# Mutating a minibinder against a Hydrogenophaga META domain protein

The target was a META domain-containing protein from Hydrogenophaga. Its binding site spanned several strands and the neighbouring loops, and the starting binder was a helical miniprotein of 63 residues.

Target sequence: MKTLSVVLGLSAVLAGCGHQPQSLPTLASLQALPGTQWVPADPALALLPLGQRPELQFVSPTQVIGHSGCNRFAGALHLGGGGLQMGPLAGTRRACTDELMVVESRVLRALDATRGGRLEPGQLVLLDARGAELMRWVQRH

Starting binder: SEAEERRRQELLREIRRYARERGASFEPEAIERAVRFNLPFAMKPGVTLEDALEVIYNSLRMQ

Every structure here, and every gain, loss or tie, was computed rather than measured.

At the start, binder helix 2 set F37, P40 and F41 against the target's strands, and the next loop added K44 and V47. Binder helix 3 ran D51, E54, V55, N58, R61 and M62 along the target loop from P88 to R93. All mutations were in the binder, and each mutant was built from the best design so far.

## F41->Y and V47->Q

In silico, the affinity of the F41->Y, V47->Q mutant fell far below that of the starting design. Binder F41 had rested on target I65, R72, F73 and A74, and binder V47 on target R72, but the mutant could not be placed reliably. Both mutations added polar groups to nonpolar packing side chains, so either might have been responsible.

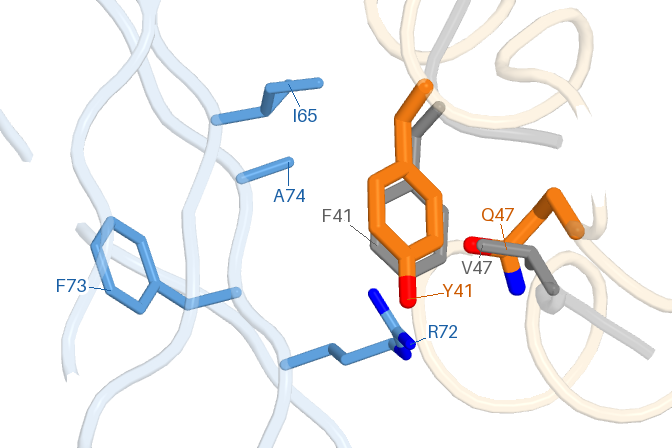
F41->Y and V47->Q, with old side chains in gray, new ones in orange, and target I65, R72, F73 and A74 in blue. These views use one predicted model apiece and draw its polar contacts as dashes; the text goes by what most predictions agree on, which may be fewer bonds.

## F37->A and V55->H

With F37->A and V55->H, modelled binding dropped sharply against the start. Binder F37 had covered target Q63, G75 and A76, while binder V55 lay on target A90 and G91. No dependable complex emerged. Alanine probably gave up the ring's packing, and histidine may have fitted poorly against the loop, but the effects were not separated.

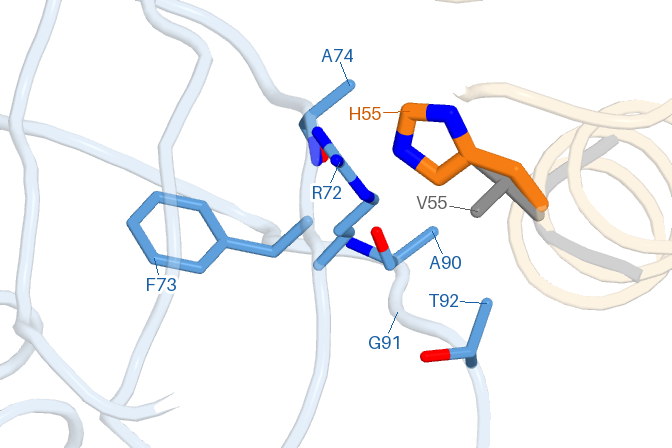
V55->H laid onto the earlier design's pose, near target R72 to A74 and A90 to T92.

## K44->A and V47->T

The K44->A and V47->T pair was predicted to help binding, and this mutant became the best design so far. Binder K44 had hydrogen-bonded to target Q57 and leaned on I65, whereas alanine only grazed target I65 and R72. Binder T47 replaced valine's packing against target R72 with a hydrogen bond, and binder M62 picked up target L89. Removing a positive charge near the target's arginine may have helped, though neither mutation was tested alone.

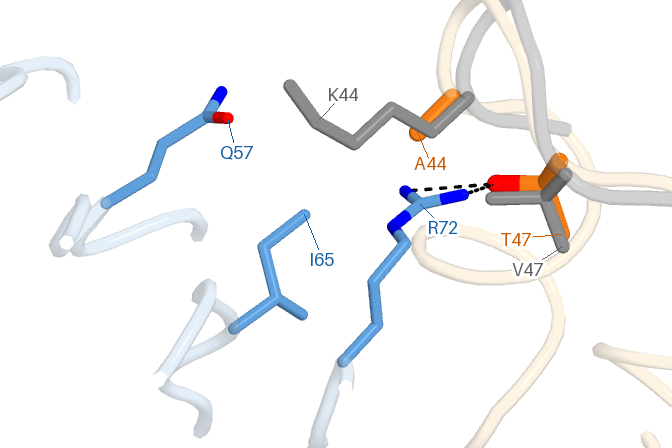
K44->A and V47->T beside target Q57, I65 and R72.

## T47->D

T47->D seemed to hurt predicted binding badly. In place of threonine's hydrogen bond, aspartate packed against target R72 and formed a salt bridge with it. Binder P40 gained contact with target V59, while binder M62 lost target L89. These contacts did not explain so large a loss. Possibly the bridge failed to repay the cost of stripping water from the carboxylate.

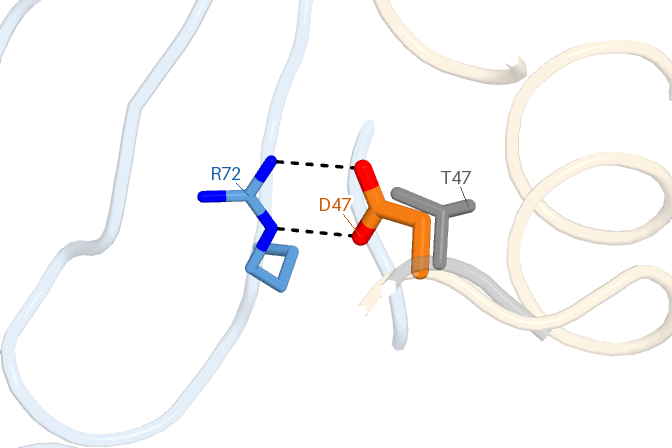
T47->D next to target R72.

## D51->E and E54->K

The computed affinity of the D51->E, E54->K mutant declined steeply relative to the best design so far. Both original binder residues had touched target T92, and E54 had also hydrogen-bonded to the backbone of target R93. The mutant's placement was uncertain. One mutation lengthened an acid, while the other reversed a charge, chemically the bigger disturbance.

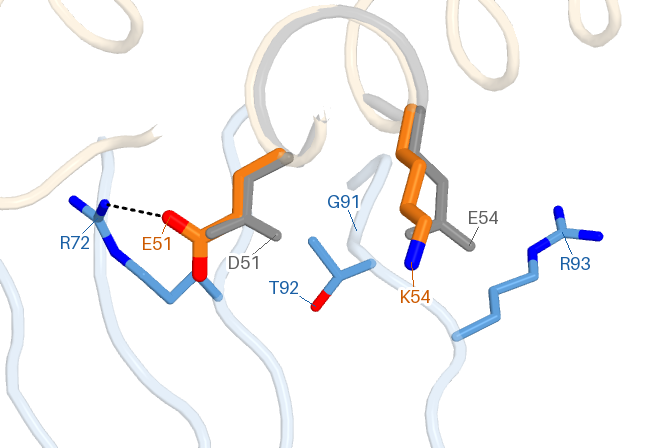
D51->E and E54->K with target R72, G91, T92 and R93.

## E54->K

With E54->K alone, binding again dropped heavily in the model, so this mutation was damaging without D51->E. No trustworthy bound structure was obtained. A lysine side chain cannot accept a hydrogen bond from the backbone as glutamate can, and it would bring positive charge near target R93. Both were plausible causes.

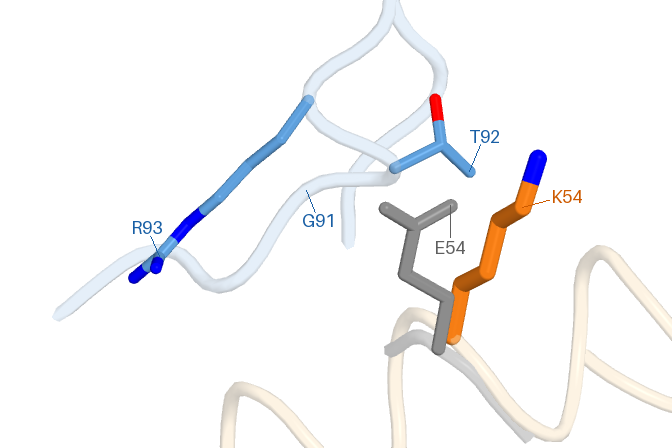
E54->K beside target G91, T92 and R93.

## F41->D and E54->D

The F41->D and E54->D pair hurt predicted binding severely. The mutant had no well-defined position on the target. Aspartate at binder position 41 replaced the ring spanning target I65 and R72 to A74 with a small charged group. At binder position 54 it kept the charge but may have been too short to reach the target's R93 backbone.

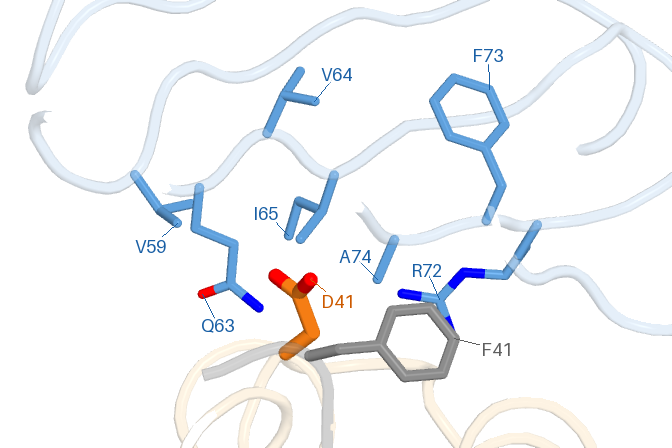
F41->D laid onto the earlier design's pose, among target residues including I65, R72, F73 and A74.

## P40->Y and F41->W

Together, P40->Y and F41->W appeared to do great harm to computed binding. Binder P40 had sat against target Q63, beside the patch under binder F41, and the new contacts could not be assigned with confidence. Two larger neighbours may have crowded the strand surface, and losing proline may also have altered the helix.

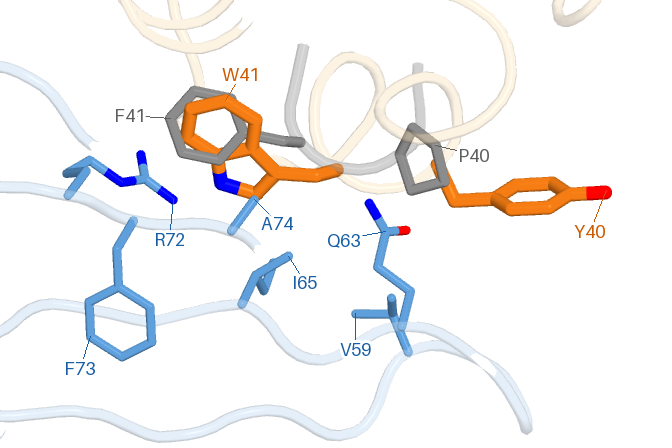
P40->Y and F41->W facing target V59, Q63, I65 and R72 to A74.

## T47->W and N58->W

In silico, the T47->W, N58->W mutant's affinity was far below that of the best design so far. Binder T47 had hydrogen-bonded to target R72, and binder N58 to the backbone of target G91. No convincing arrangement was found for the mutant. Tryptophan was perhaps too bulky to replace one or both of these compact polar residues.

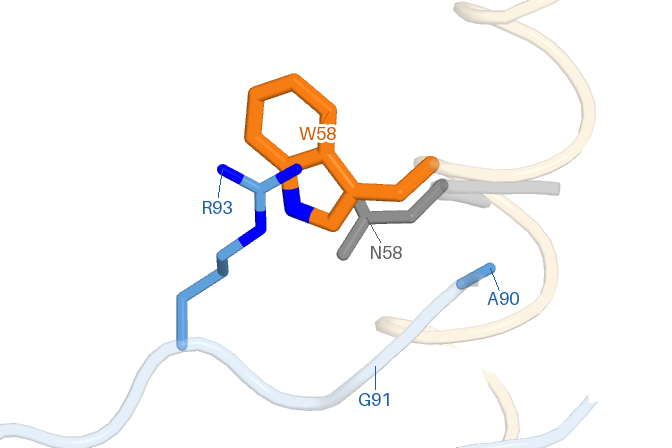
N58->W near target A90, G91 and R93.

## A44->R

With A44->R, modelled binding dropped. Where alanine had made little contact, arginine formed a salt bridge with target E55 and a hydrogen bond to target Q57, but also brought its charge close to target R72. Repulsion may have outweighed the new bonds, which would fit the earlier gain by the mutant that lost lysine here.

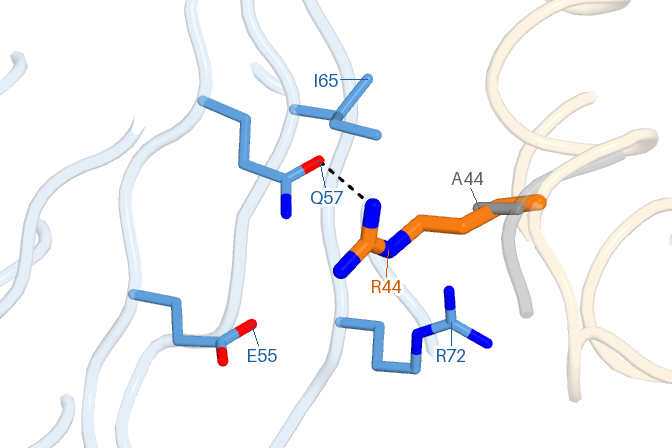
A44->R among target E55, Q57, I65 and R72.

## E54->R and V55->I

The E54->R and V55->I pair was predicted to weaken binding greatly. The original residues had lain along target A90 to R93, and the mutant gave no reliable complex. Arginine probably shared lysine's problems at binder position 54, so little could be concluded about isoleucine's extra carbon.

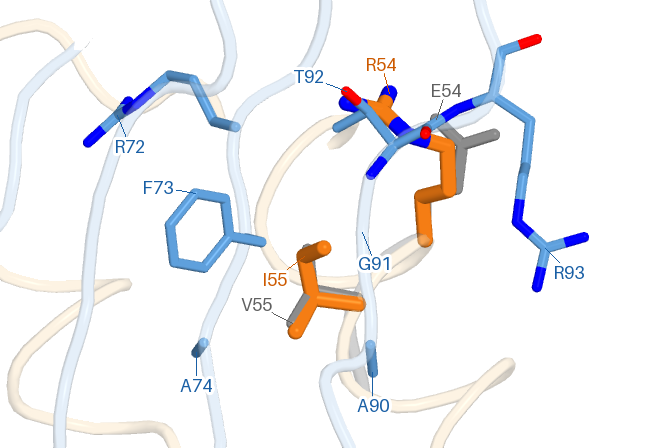
E54->R and V55->I laid onto the earlier design's pose, with target R72 to A74 and A90 to R93.

## P45->L

P45->L seemed to hurt in the prediction. Proline and leucine both only brushed target R72, so the contacts offered no explanation. Proline restricts the backbone, and it may have helped hold this binder loop in a useful shape.

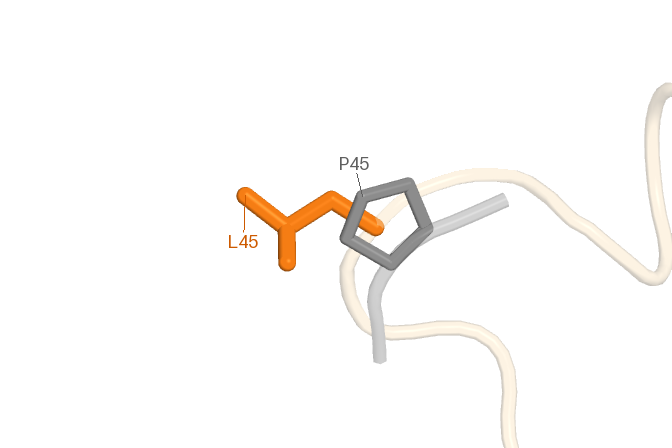
P45->L, with no target residue close enough to be drawn.

## M62->Q

The computed affinity of the M62->Q mutant was on par with the best design so far, and methionine was kept. Binder M62 had rested against target P88, L89 and A90, whereas glutamine hydrogen-bonded to the backbone of target L89. The polar bond apparently made up for the lost packing.

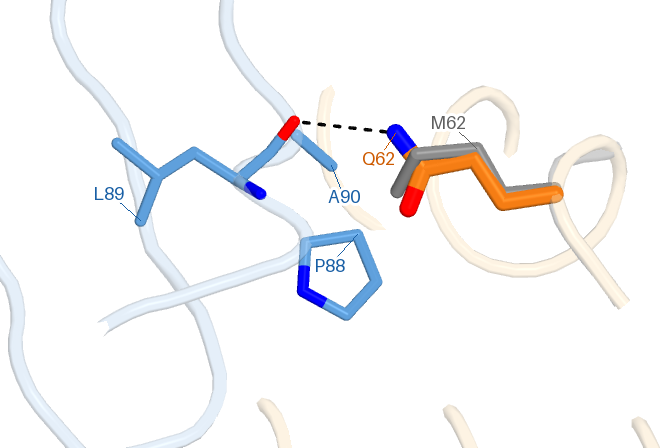
M62->Q beside target P88, L89 and A90.

## N38->L and T47->V

With N38->L and T47->V, modelled binding rose, and both were carried forward. Binder L38, like asparagine before it, only skimmed target Q63 and A74. Binder position 47 returned to its original valine, trading the hydrogen bond to target R72 for packing, and binder P40 eased away from target Q63. A more hydrophobic interface edge or leucine's preference for helices may have helped, but neither mutation could be credited alone.

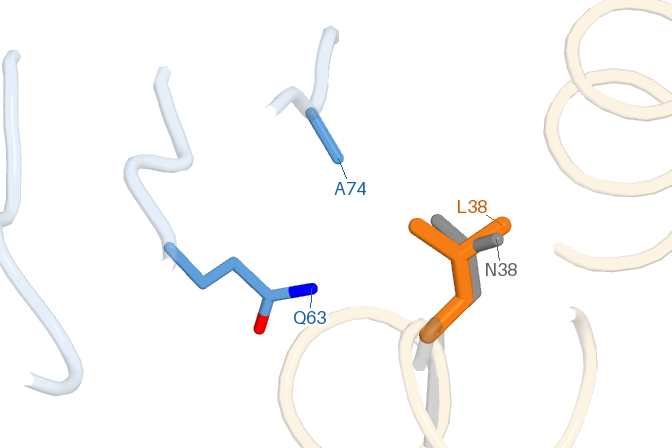
N38->L near target Q63 and A74.

## L38->F and V55->L

The L38->F and V55->L pair cut predicted binding drastically. Binder L38 had been peripheral, while binder V55 sat directly on target A90 and G91. The mutant's binding mode was unresolved. Those small target residues let a helix approach closely, so leucine's longer reach may have been hard to accommodate, although phenylalanine could also have contributed.

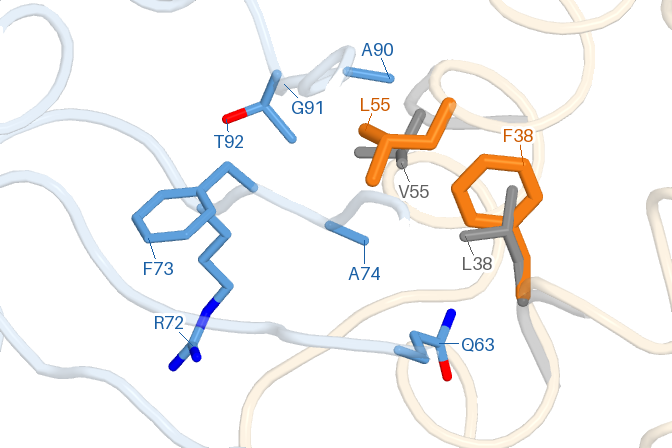
L38->F and V55->L with target Q63, R72 to A74 and A90 to T92.

## S59->H

S59->H appeared to help computed binding, giving a new best design so far. Serine and histidine each made only glancing contact with target A90. The other difference was that binder R61 came near the like-charged target R93, hardly an obvious benefit. The contacts left this gain unexplained.

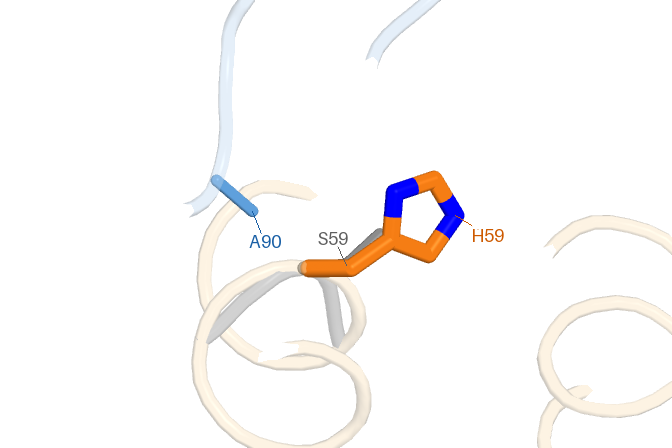
S59->H next to target A90.

## S25->R and L38->F

In silico, the S25->R, L38->F mutant's affinity declined relative to the best design so far. Binder position 25 had no lasting target contact with either residue. Binder F38 settled onto target A74 and binder N58 onto target R93, but binder M62 lost target P88. The ring may have shifted the binder unfavourably, though an indirect effect of the arginine was also possible.

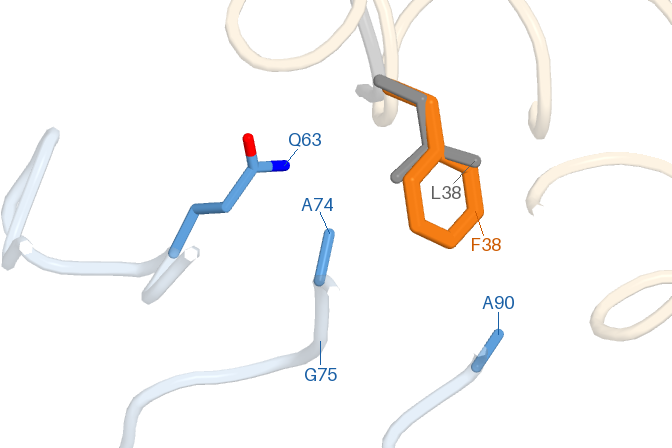
L38->F with target Q63, A74, G75 and A90.

## F37->W and V55->W

With F37->W and V55->W, modelled binding fell a long way. Binder F37 had lain over target Q63, G75 and A76, and binder V55 over target A90 and G91. The mutant could not be positioned with any certainty. Glycine and alanine have little side chain to move aside, so added bulk at either spot may have pushed the binder away.

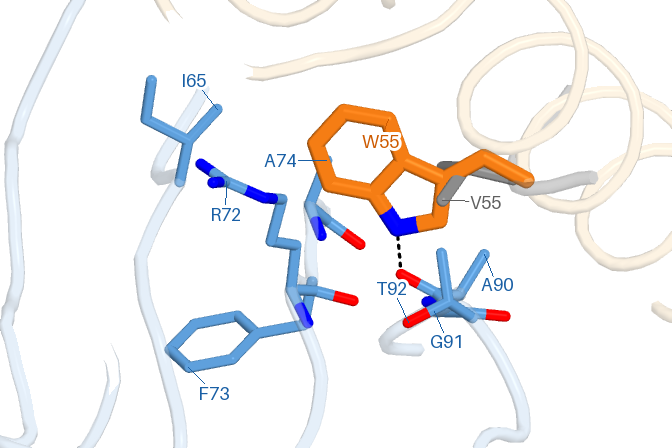
V55->W among target I65, R72 to A74 and A90 to T92.

## P40->K

P40->K was predicted to hurt binding, so proline stayed. By this stage binder P40 only lightly touched target V59 and Q63, while lysine packed against target V59. The added contact did not account for the loss. A charge beside a nonpolar residue, or the loss of proline's backbone geometry, may have been the cost.

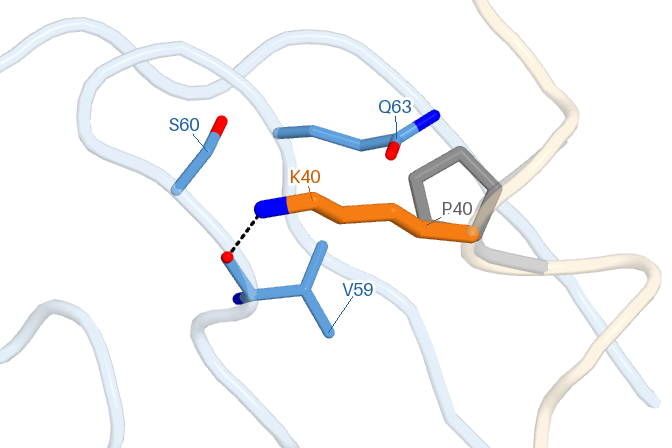
P40->K near target V59, S60 and Q63.

## The final design and what this target wants

The best design overall was the mutant that added S59->H. It differed from the start by N38->L, K44->A and S59->H, with position 47 back at valine. Its predicted binding was far better than the start's, and its interface was modelled with confidence.

Final binder: SEAEERRRQELLREIRRYARERGASFEPEAIERAVRFLLPFAMAPGVTLEDALEVIYNHLRMQ

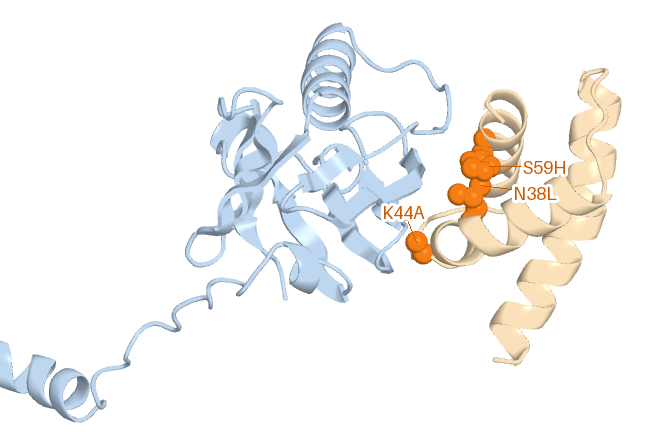
The final complex, with the target in pale blue, the binder in pale orange and the side chains that differ from the start as orange spheres.

On the target's strands, the predictions favoured two binder phenylalanines: F37 over target Q63, G75 and A76, and F41 over target I65 and R72 to A74. Along the target loop, they favoured a compact binder V55 against target A90 and G91, binder D51 against target T92, and binder E54 and N58 as hydrogen-bond partners for the target backbone. Only E54 was mutated alone, so support for the others came from contacts and double mutants.

The predicted gains came around that core. In the binder, they went with leucine at 38, alanine at 44, valine or threonine at 47 and histidine at 59, while position 62 accepted methionine or glutamine. The predictions argued against enlarging the core side chains, replacing the prolines at 40 and 45, and putting positive charge at 44 or 54. They also disfavoured aspartate at 47, even though it formed a salt bridge with the target.